Reading a Nanobody Interface on Putative Cell Wall Binding Repeat 2

The target is putative cell wall binding repeat 2 from Asaccharospora irregularis.
Target sequence: MTNAYFIGGQNAISDKVISDIDKITTEDVTKNRVAGKDRADTNAKVIARFYPDANLNSVLVAKSDVLVDALTAGPLASKLQSPVVLMGSNGLSQEQSASLSGKKSPKVYQIGGGINFKSVDKLVDTLK
Starting nanobody, numbered sequentially along the chain: EVQLVESGGGLVQAGGSLRLSCVASGITLSADYNAWYRQPPGNERDWVATIARSVTFYADSVKGRFTVSRDNAKNTLYLQMNSLEPEDTATYYCWDNKAKIWGQGTLVTVSS

Predicted structure:
Amino acid sequence: MTNAYFIGGQNAISDKVISDIDKITTEDVTKNRVAGKDRADTNAKVIARFYPDANLNSVLVAKSDVLVDALTAGPLASKLQSPVVLMGSNGLSQEQSASLSGKKSPKVYQIGGGINFKSVDKLVDTLK
Amino acid sequence: EVQLVESGGGLVQAGGSLRLSCVASGITLSADYNAWYRQPPGNERDWVATIARSVTFYADSVKGRFTVSRDNAKNTLYLQMNSLEPEDTATYYCWDNKAKIWGQGTLVTVSS
Repeated sequence: MTNAYFIGGQNAISDKVISDIDKITTEDVTKNRVAGKDRADTNAKVIARFYPDANLNSVLVAKSDVLVDALTAGPLASKLQSPVVLMGSNGLSQEQSASLSGKKSPKVYQIGGGINFKSVDKLVDTLK
Repeated sequence: EVQLVESGGGLVQAGGSLRLSCVASGITLSADYNAWYRQPPGNERDWVATIARSVTFYADSVKGRFTVSRDNAKNTLYLQMNSLEPEDTATYYCWDNKAKIWGQGTLVTVSS
């Protein structure tokens, strides 16, 4: 096992767990946590950290408060090497919008239903 | 010729501060997304900080100690590094997402 990243704060993944995994990785992973103040902020940091390129293959959108949809998006996002954007009921936060600023994507996949239509349309327009 | 040139690295004692600069030439730095990365000796390049428009993002290991900023009039990206620790020893690189280019790097060594 070469490297690992940990998404979420101490309540989700303790420092002890990270330390234990560091014992079996070849890279130092003790500084590989990515967490924000809330789910939207964590999502923005993930996008900023792992998707620095302006040209994305695709973007996956899932409703922020529907755990099943977010979990389902993960394997597809990995296969497509594409970010998951967690859409809140009121659209994207300022931090999420900034993390996607200047990025283009030819495809946007909606994962699950009940996602705010106007917010998805706005996102699609910024990614054109 | 299009390039990014980092400067401001050097040897510093733990607890000290350095300010890194990254000057772009031949291109205008992206107004949307620029980042700093670092490569510790013998390790892969790690993300440090991103500035996107007016919003900044930091790796947890540097949050509260490092500040990224951009001066578009000077076509320059900055990284202010305070409370430096030996673990911050690395070659620091700037990156521009629009041009998809890296700088040559500037070495920061933090002694205990």
The structures and the binding effects described here all come from computation; none was measured.

Take the starting design as the first parent sequence. Its Phe57 lies in CDR2. What happens when F57W puts a larger aromatic ring there? The mutation is predicted to weaken binding by a large margin, so the parent sequence stays as it is. In the parent, Phe57 packs against the target's Ala44, Lys45, Ala48, Glu95 and Ser99. With Trp57, the model finds no placement it can trust. The old contacts do not explain this, since tryptophan is also aromatic and could in principle cover the same surface.

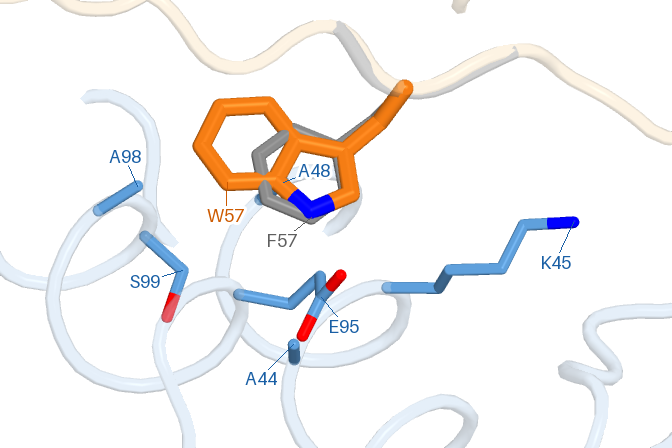
F57W laid onto the earlier design's pose, with the old side chain gray, the new one orange and the target's Ala44, Lys45, Ala48, Glu95, Ala98 and Ser99 blue. Dashes in these pictures mark polar contacts in a single prediction; a bond that most other predictions lack is treated as absent in the text.

Lys100 sits in CDR3. How does K100D, which swaps a positive charge for a negative one, change the prediction? The predicted effect is strongly negative, and the parent sequence is kept. Lys100 makes only slight contact with the target's Asp53, and the Asp100 variant has no reliable modelled pose. A likely reason is charge: the mutation brings a second acid near Asp53, where a lysine had been at ease.

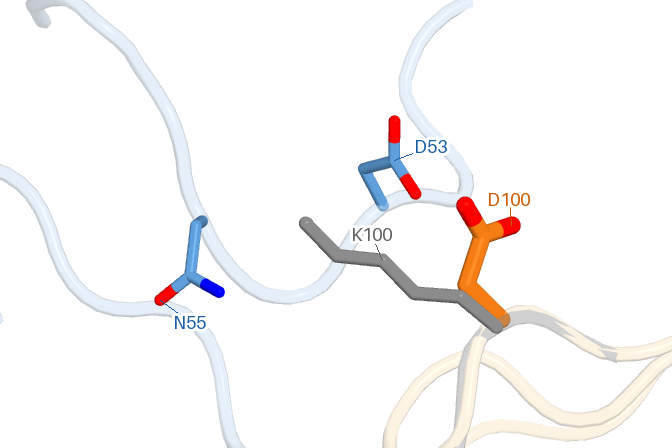
K100D laid onto the earlier design's pose, with the target's Asp53 and Asn55.

Next, two mutations arrive together: Y33G in CDR1 and F57I in CDR2. Is the pair an improvement? It is computed to be unfavorable, and neither change is carried forward. In the parent, the Tyr33 side chain hydrogen-bonds to the backbone of the target's Ala48 and packs on Ala48 and Pro52, while Phe57 covers its patch around Ala44 and Ala48. The variant's pose is too uncertain to show what replaces these contacts. Both mutations remove an aromatic ring, which may be the cost, but the pair cannot say which loss matters more.

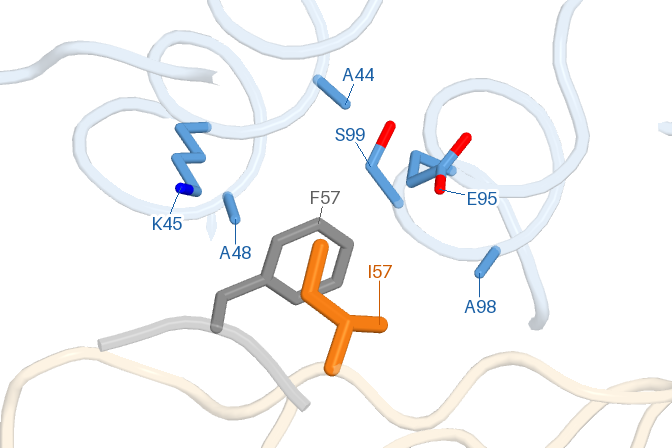
F57I, with the target's Ala44, Lys45, Ala48, Glu95, Ala98 and Ser99.

Thr50, in CDR2, only grazes the target's Ala48. Would the bulkier, greasier leucine of T50L do more there? It is expected to be a much weaker binder, so threonine remains. No dependable pose emerges for Leu50. One inference is that the space beside Ala48 suits a smaller side chain, although so light a contact in the parent gives little direct evidence.

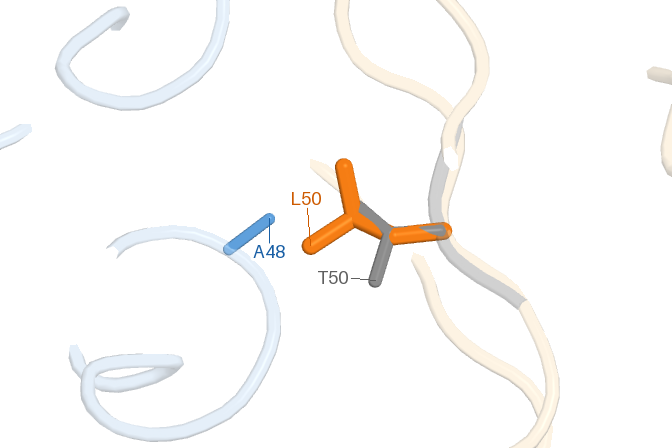
T50L laid onto the earlier design's pose, with the target's Ala48.

Asn97 in CDR3 packs on the target's Asp53 and Ala54. What does N97P do, giving up a polar side chain for a compact ring? The variant is predicted to strengthen binding, and Pro97 joins the parent sequence. Pro97 rests on the same two residues, so the local contacts do not account for the gain. Elsewhere, the binder's Glu44 is no longer close to the target's Glu27. Easing that like-charge pairing might help, but this is a tentative reading.

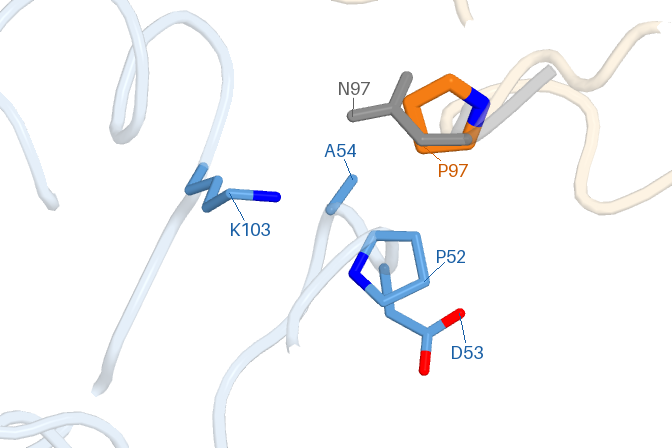
N97P, with the target's Pro52, Asp53, Ala54 and Lys103.

With Pro97 in place, consider Y33N in CDR1 combined with S54L in CDR2. How does this pair compare with the parent sequence? The predicted effect is negative, and both mutations are dropped. Tyr33 had bonded to the backbone of the target's Ala48 and packed on Ala48 and Pro52; Asn33 only brushes Ala98 and Ser101. Leu54 finds no lasting partner, where Ser54 had lightly touched Gln94. The whole pose moves, and the binder's Asp32 loses its hydrogen bond to Ser101 and its packing on Ser101 and Gly102. The lost contacts fit the weaker prediction, but they cannot be assigned to one mutation.

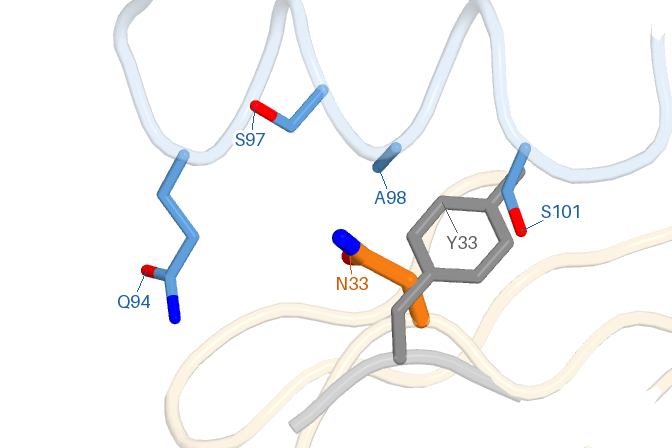
Y33N, with the old binder laid onto the new pose and the target's Gln94, Ser97, Ala98 and Ser101.

Return to Thr50, which packs on the target's Ala48 in the current parent. Can T50Y make use of a large aromatic ring at this spot? It is computed to be highly unfavorable, and Thr50 stays. The model cannot place the Tyr50 variant with confidence. Size is again the plausible problem: tyrosine is much larger than threonine, and its neighbor on the target is a small alanine.

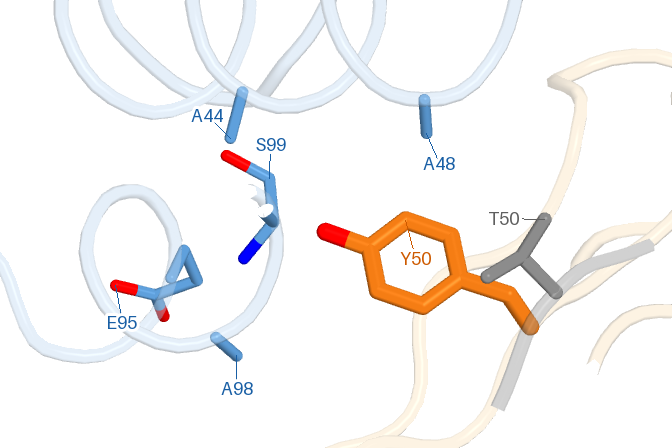
T50Y, with the target's Ala44, Ala48, Glu95, Ala98 and Ser99.

What if Tyr33 in CDR1 stays aromatic but grows, through Y33W? The predicted effect is close to neutral, and the parent sequence is retained. Trp33 still packs on the target's Ala48 and Pro52 and adds Lys103. Its side chain bonds to the backbone of Ser99, where Tyr33 bonded to that of Ala48. One hydrogen bond is exchanged for another and most of the packing survives, which fits a result with little change.

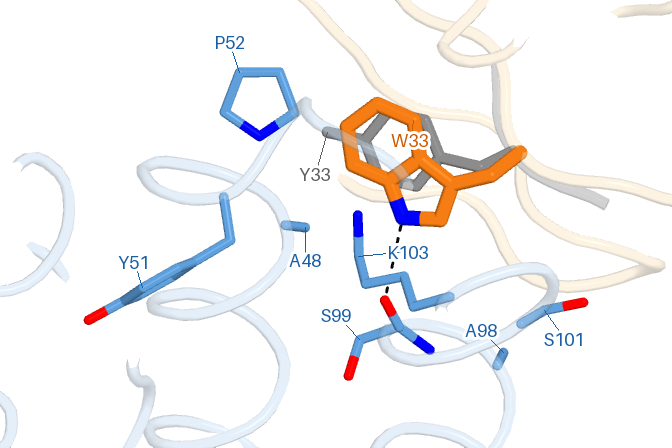
Y33W, with the target's Ala48, Tyr51, Pro52, Ala98, Ser99, Ser101 and Lys103.

Asp32, also in CDR1, hydrogen-bonds to the target's Ser101 and packs on Ser101 and Gly102. Does D32E, the same charge on a longer side chain, alter the outcome? It is predicted to leave binding about where it was, so Asp32 remains. Glu32 keeps every one of those contacts. Around it, the binder's Asp46 gains a salt bridge with the target's Arg49, Trp47 packs on Ala48 and Phe57 reaches Ala98. Against that, Tyr33 loses its packing on Ala48 and Pro52, and Thr50 its packing on Ala48. Gains and losses appear to offset each other.

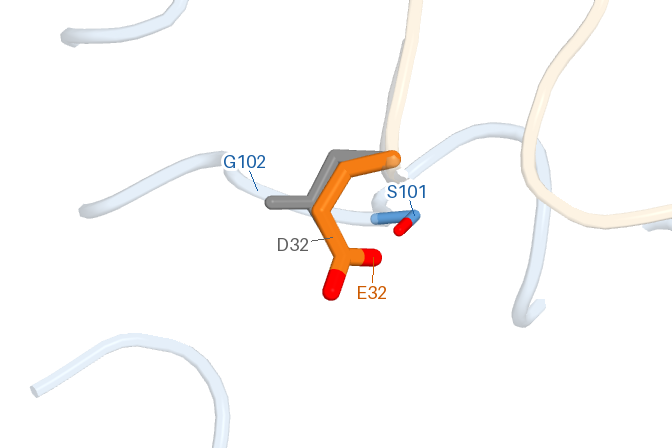
D32E, with the target's Ser101 and Gly102.

Now two aromatic residues change at once: F57T in CDR2 and W95F in CDR3. Can the parent sequence tolerate both? The variant is expected to be a much weaker binder, and neither mutation is kept. Phe57 had packed on the target's Ala44, Lys45, Ala48 and Glu95, while the Trp95 side chain had bonded to the backbone of Pro52 and packed on it. No trustworthy pose replaces this arrangement. Threonine is far smaller than phenylalanine, and phenylalanine cannot make tryptophan's hydrogen bond, so either mutation could contribute.

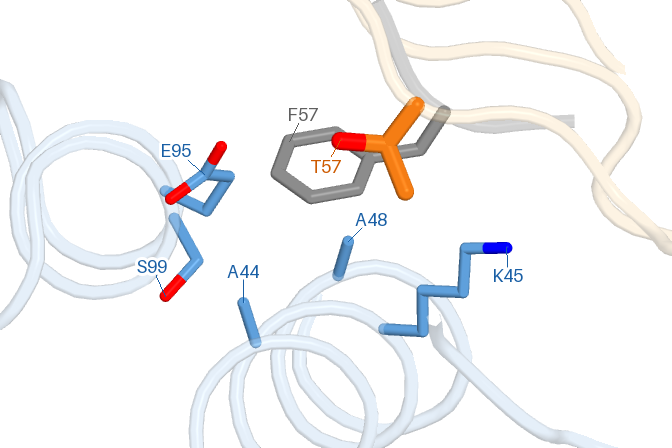
F57T, with the target's Ala44, Lys45, Ala48, Glu95 and Ser99.

Val55 sits in CDR2 against the target's Gln94, Glu95 and Ala98. What does V55G, which strips away the side chain, do? The mutation is predicted to weaken binding greatly, and valine is retained. The model offers no firm pose for Gly55. The simplest inference is that the lost packing matters, because glycine has no side chain to put against these helix residues.

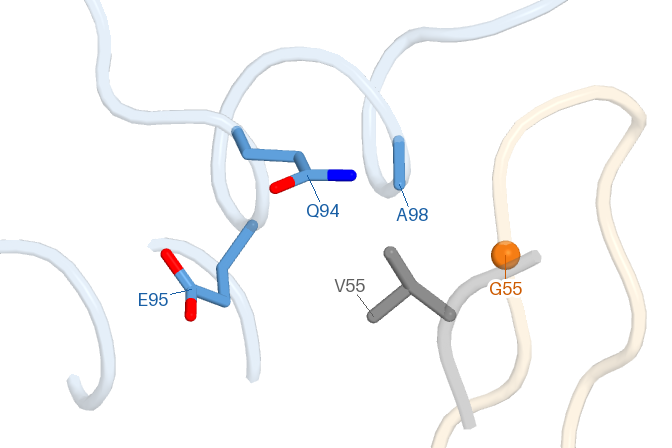
V55G, with the target's Gln94, Glu95 and Ala98.

Nearby in CDR2, Ala52 packs on the target's Ala98. Does A52W gain from far more surface? Its computed effect is strongly unfavorable, and alanine stays. The pose with Trp52 is unreliable. Here one small residue meets another, so a bulky ring is probably too large for the space.

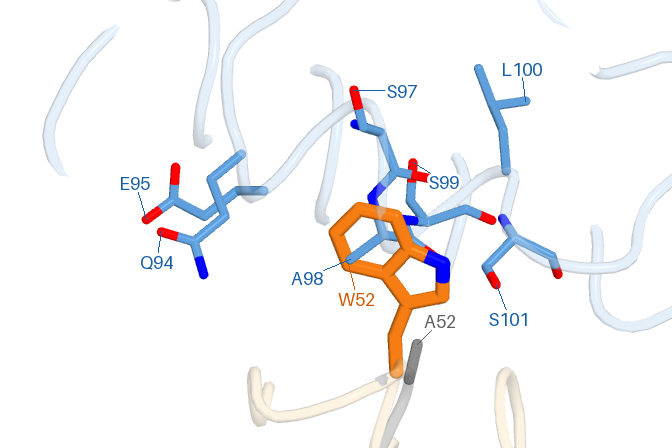
A52W laid onto the earlier design's pose, with the target's Gln94, Glu95, Ser97, Ala98, Ser99, Leu100 and Ser101.

Tyr33 can also give way to a polar, non-aromatic residue. How does Y33Q fare? It is predicted to strengthen binding, and Gln33 enters the parent sequence beside Pro97. Tyr33 had one hydrogen bond to the backbone of the target's Ala48, plus packing on Ala48 and Pro52. The Gln33 side chain instead bonds to the backbone of Ala98, Ser99 and Ser101. Thr50 loses its packing on Ala48, but the richer polar contact offers a reasonable explanation for the gain.

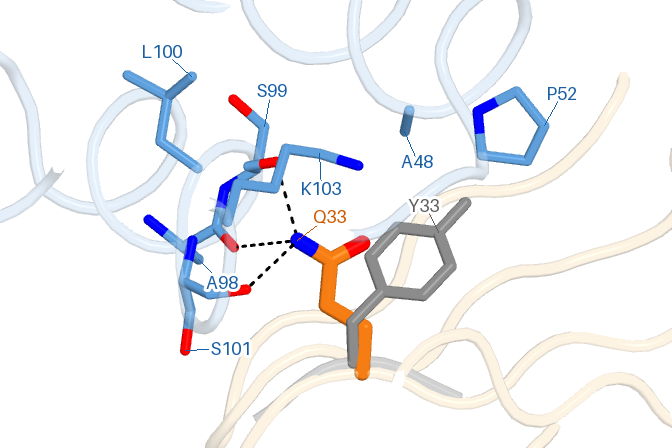
Y33Q, with the target's Ala48, Pro52, Ala98, Ser99, Leu100, Ser101 and Lys103.

In this new parent, Phe57 again covers the target's Ala44, Lys45, Ala48, Glu95 and Ser99. Could F57V, smaller but still greasy, serve as well? It is expected to be a far weaker binder, so Phe57 remains. Val57 yields no settled pose. Since valine keeps the greasy character but not the size or the ring, greasiness alone seems insufficient.

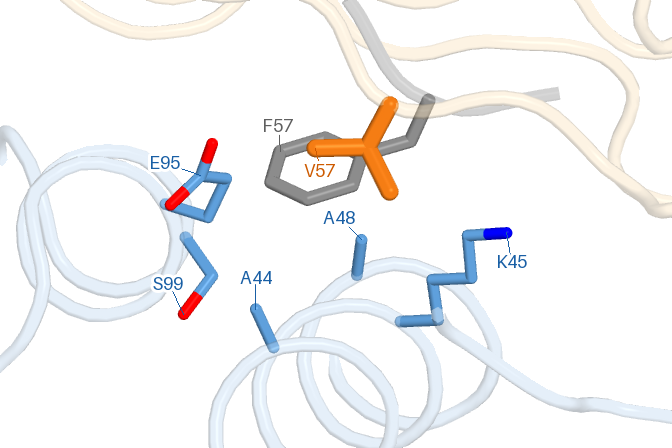
F57V, with the target's Ala44, Lys45, Ala48, Glu95 and Ser99.

And if the side chain at position 57 disappears, as in F57G? The predicted effect is again strongly negative, and the parent sequence does not change. Gly57 makes only faint contact with the target's Ala48 and Arg49, and the binder adopts a different pose. Losing the broad packing of Phe57 is the likely cause.

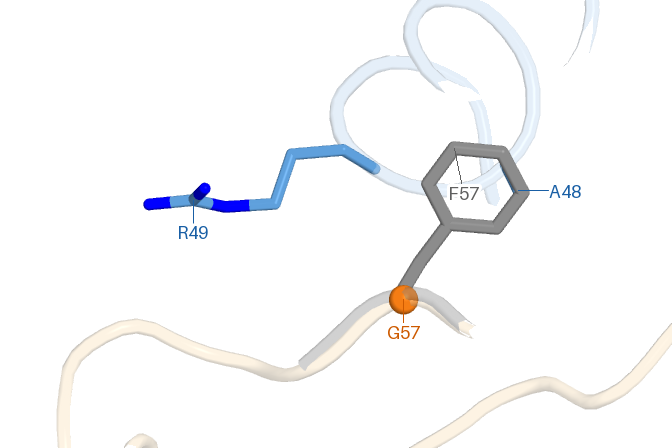
F57G, with the old binder laid onto the new pose and the target's Ala48 and Arg49.

Now F57W comes back, this time with Y58N beside it in CDR2 and with Gln33 and Pro97 already present. What does the pair do? It is computed to be favorable, and both mutations are carried forward. Trp57 keeps all of Phe57's contacts, adds packing on the target's Ala98 and gains a hydrogen bond to Asp41. Asn58 preserves the backbone hydrogen bond to Lys45 that Tyr58 had made. Gln33 now packs on Ser99 and Thr50 on Ala48, while the binder's Asp60 loses its salt bridge with Lys45. Trp57's wider contact plausibly helps, but F57W alone did poorly in the starting design. Whether Asn58, the other earlier changes or both make the difference remains open.

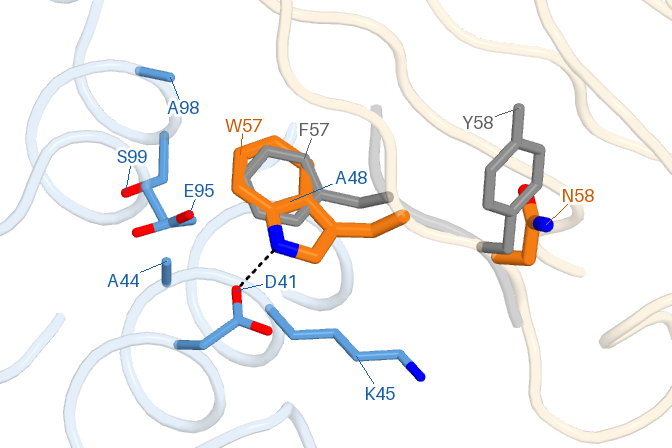
F57W and Y58N, with the target's Asp41, Ala44, Lys45, Ala48, Glu95, Ala98 and Ser99.

Does the altered surroundings change the verdict on T50L? The variant is still predicted to weaken binding, and Thr50 is kept. Leu50 packs on the target's Ala48 just as Thr50 does, but Gln33 loses its packing on Ser99 and Pro97 its packing on Ala54. The larger side chain may disturb its neighbors more than it helps locally.

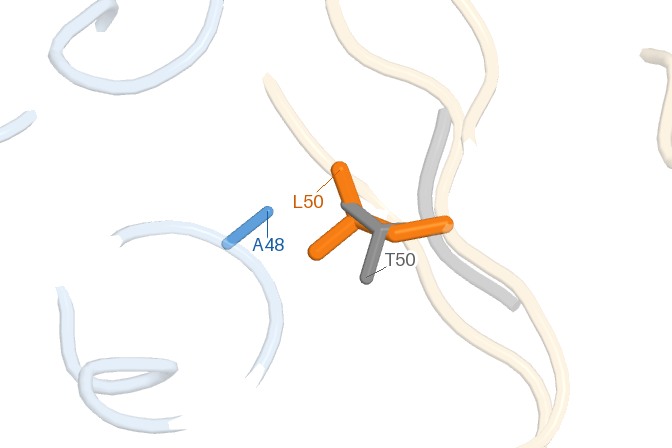
T50L, with the target's Ala48.

Two small CDR2 residues change next: T50D and A52S. Is added polarity welcome here? The pair is computed to be very unfavorable, and the parent sequence stands. Thr50 had packed on the target's Ala48 and Ala52 on Ala98; the variant has no dependable pose. A charged aspartate beside an alanine is a plausible liability, but the share due to each mutation is unknown.

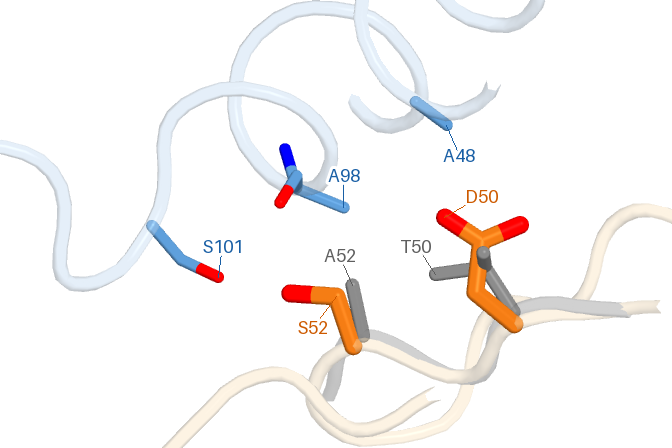
T50D and A52S laid onto the earlier design's pose, with the target's Ala48, Ala98 and Ser101.

Finally, Arg53 in CDR2 packs on the target's Ser101. What follows from R53E, which reverses its charge? It is expected to be a much weaker binder, and arginine remains. No convincing pose is found for Glu53. The charge reversal may matter, yet the contact seen is with an uncharged serine, so the contacts do not really explain the size of the effect.

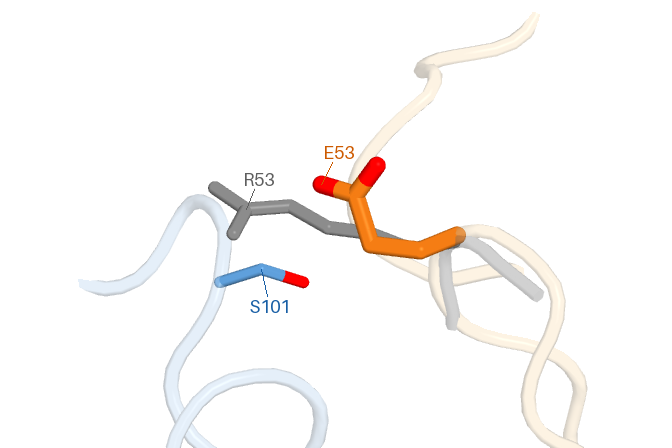
R53E laid onto the earlier design's pose, with the target's Ser101.

The best design overall therefore carries Y33Q, F57W, Y58N and N97P, and it is predicted to bind far more strongly than the starting design.
Final sequence: EVQLVESGGGLVQAGGSLRLSCVASGITLSADQNAWYRQPPGNERDWVATIARSVTWNADSVKGRFTVSRDNAKNTLYLQMNSLEPEDTATYYCWDPKAKIWGQGTLVTVSS

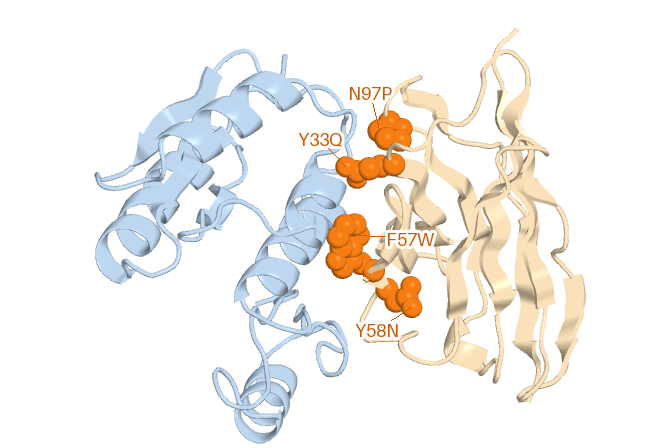
The whole final complex, with the target pale blue, the binder pale orange and the side chains that differ from the start shown as orange spheres.

What, then, do the predictions favor against this target? At binder position 57, they favor a large aromatic side chain over the target's Ala44, Lys45, Ala48, Glu95 and Ser99. Valine and glycine each do badly alone, while isoleucine and threonine fail only in pairs. Tryptophan is favored alongside Asn58 in the later background, not by itself in the starting one. Position 33 favors glutamine, whose side chain meets the backbone of Ala98, Ser99 and Ser101; tryptophan merely matches tyrosine.

Positions 50 and 52 face small alanines and favor small residues: leucine and tyrosine are unfavorable at 50, as is tryptophan at 52. Position 55 favors valine's packing over glycine. Position 32 accepts either acid near Ser101 and Gly102. In CDR3, proline is favored at 97 against Asp53 and Ala54, and Trp95 is worth keeping, though it was tested only alongside another change. Avoid an acid at position 100, near Asp53, and at position 53, where arginine is favored for reasons the contacts leave unclear.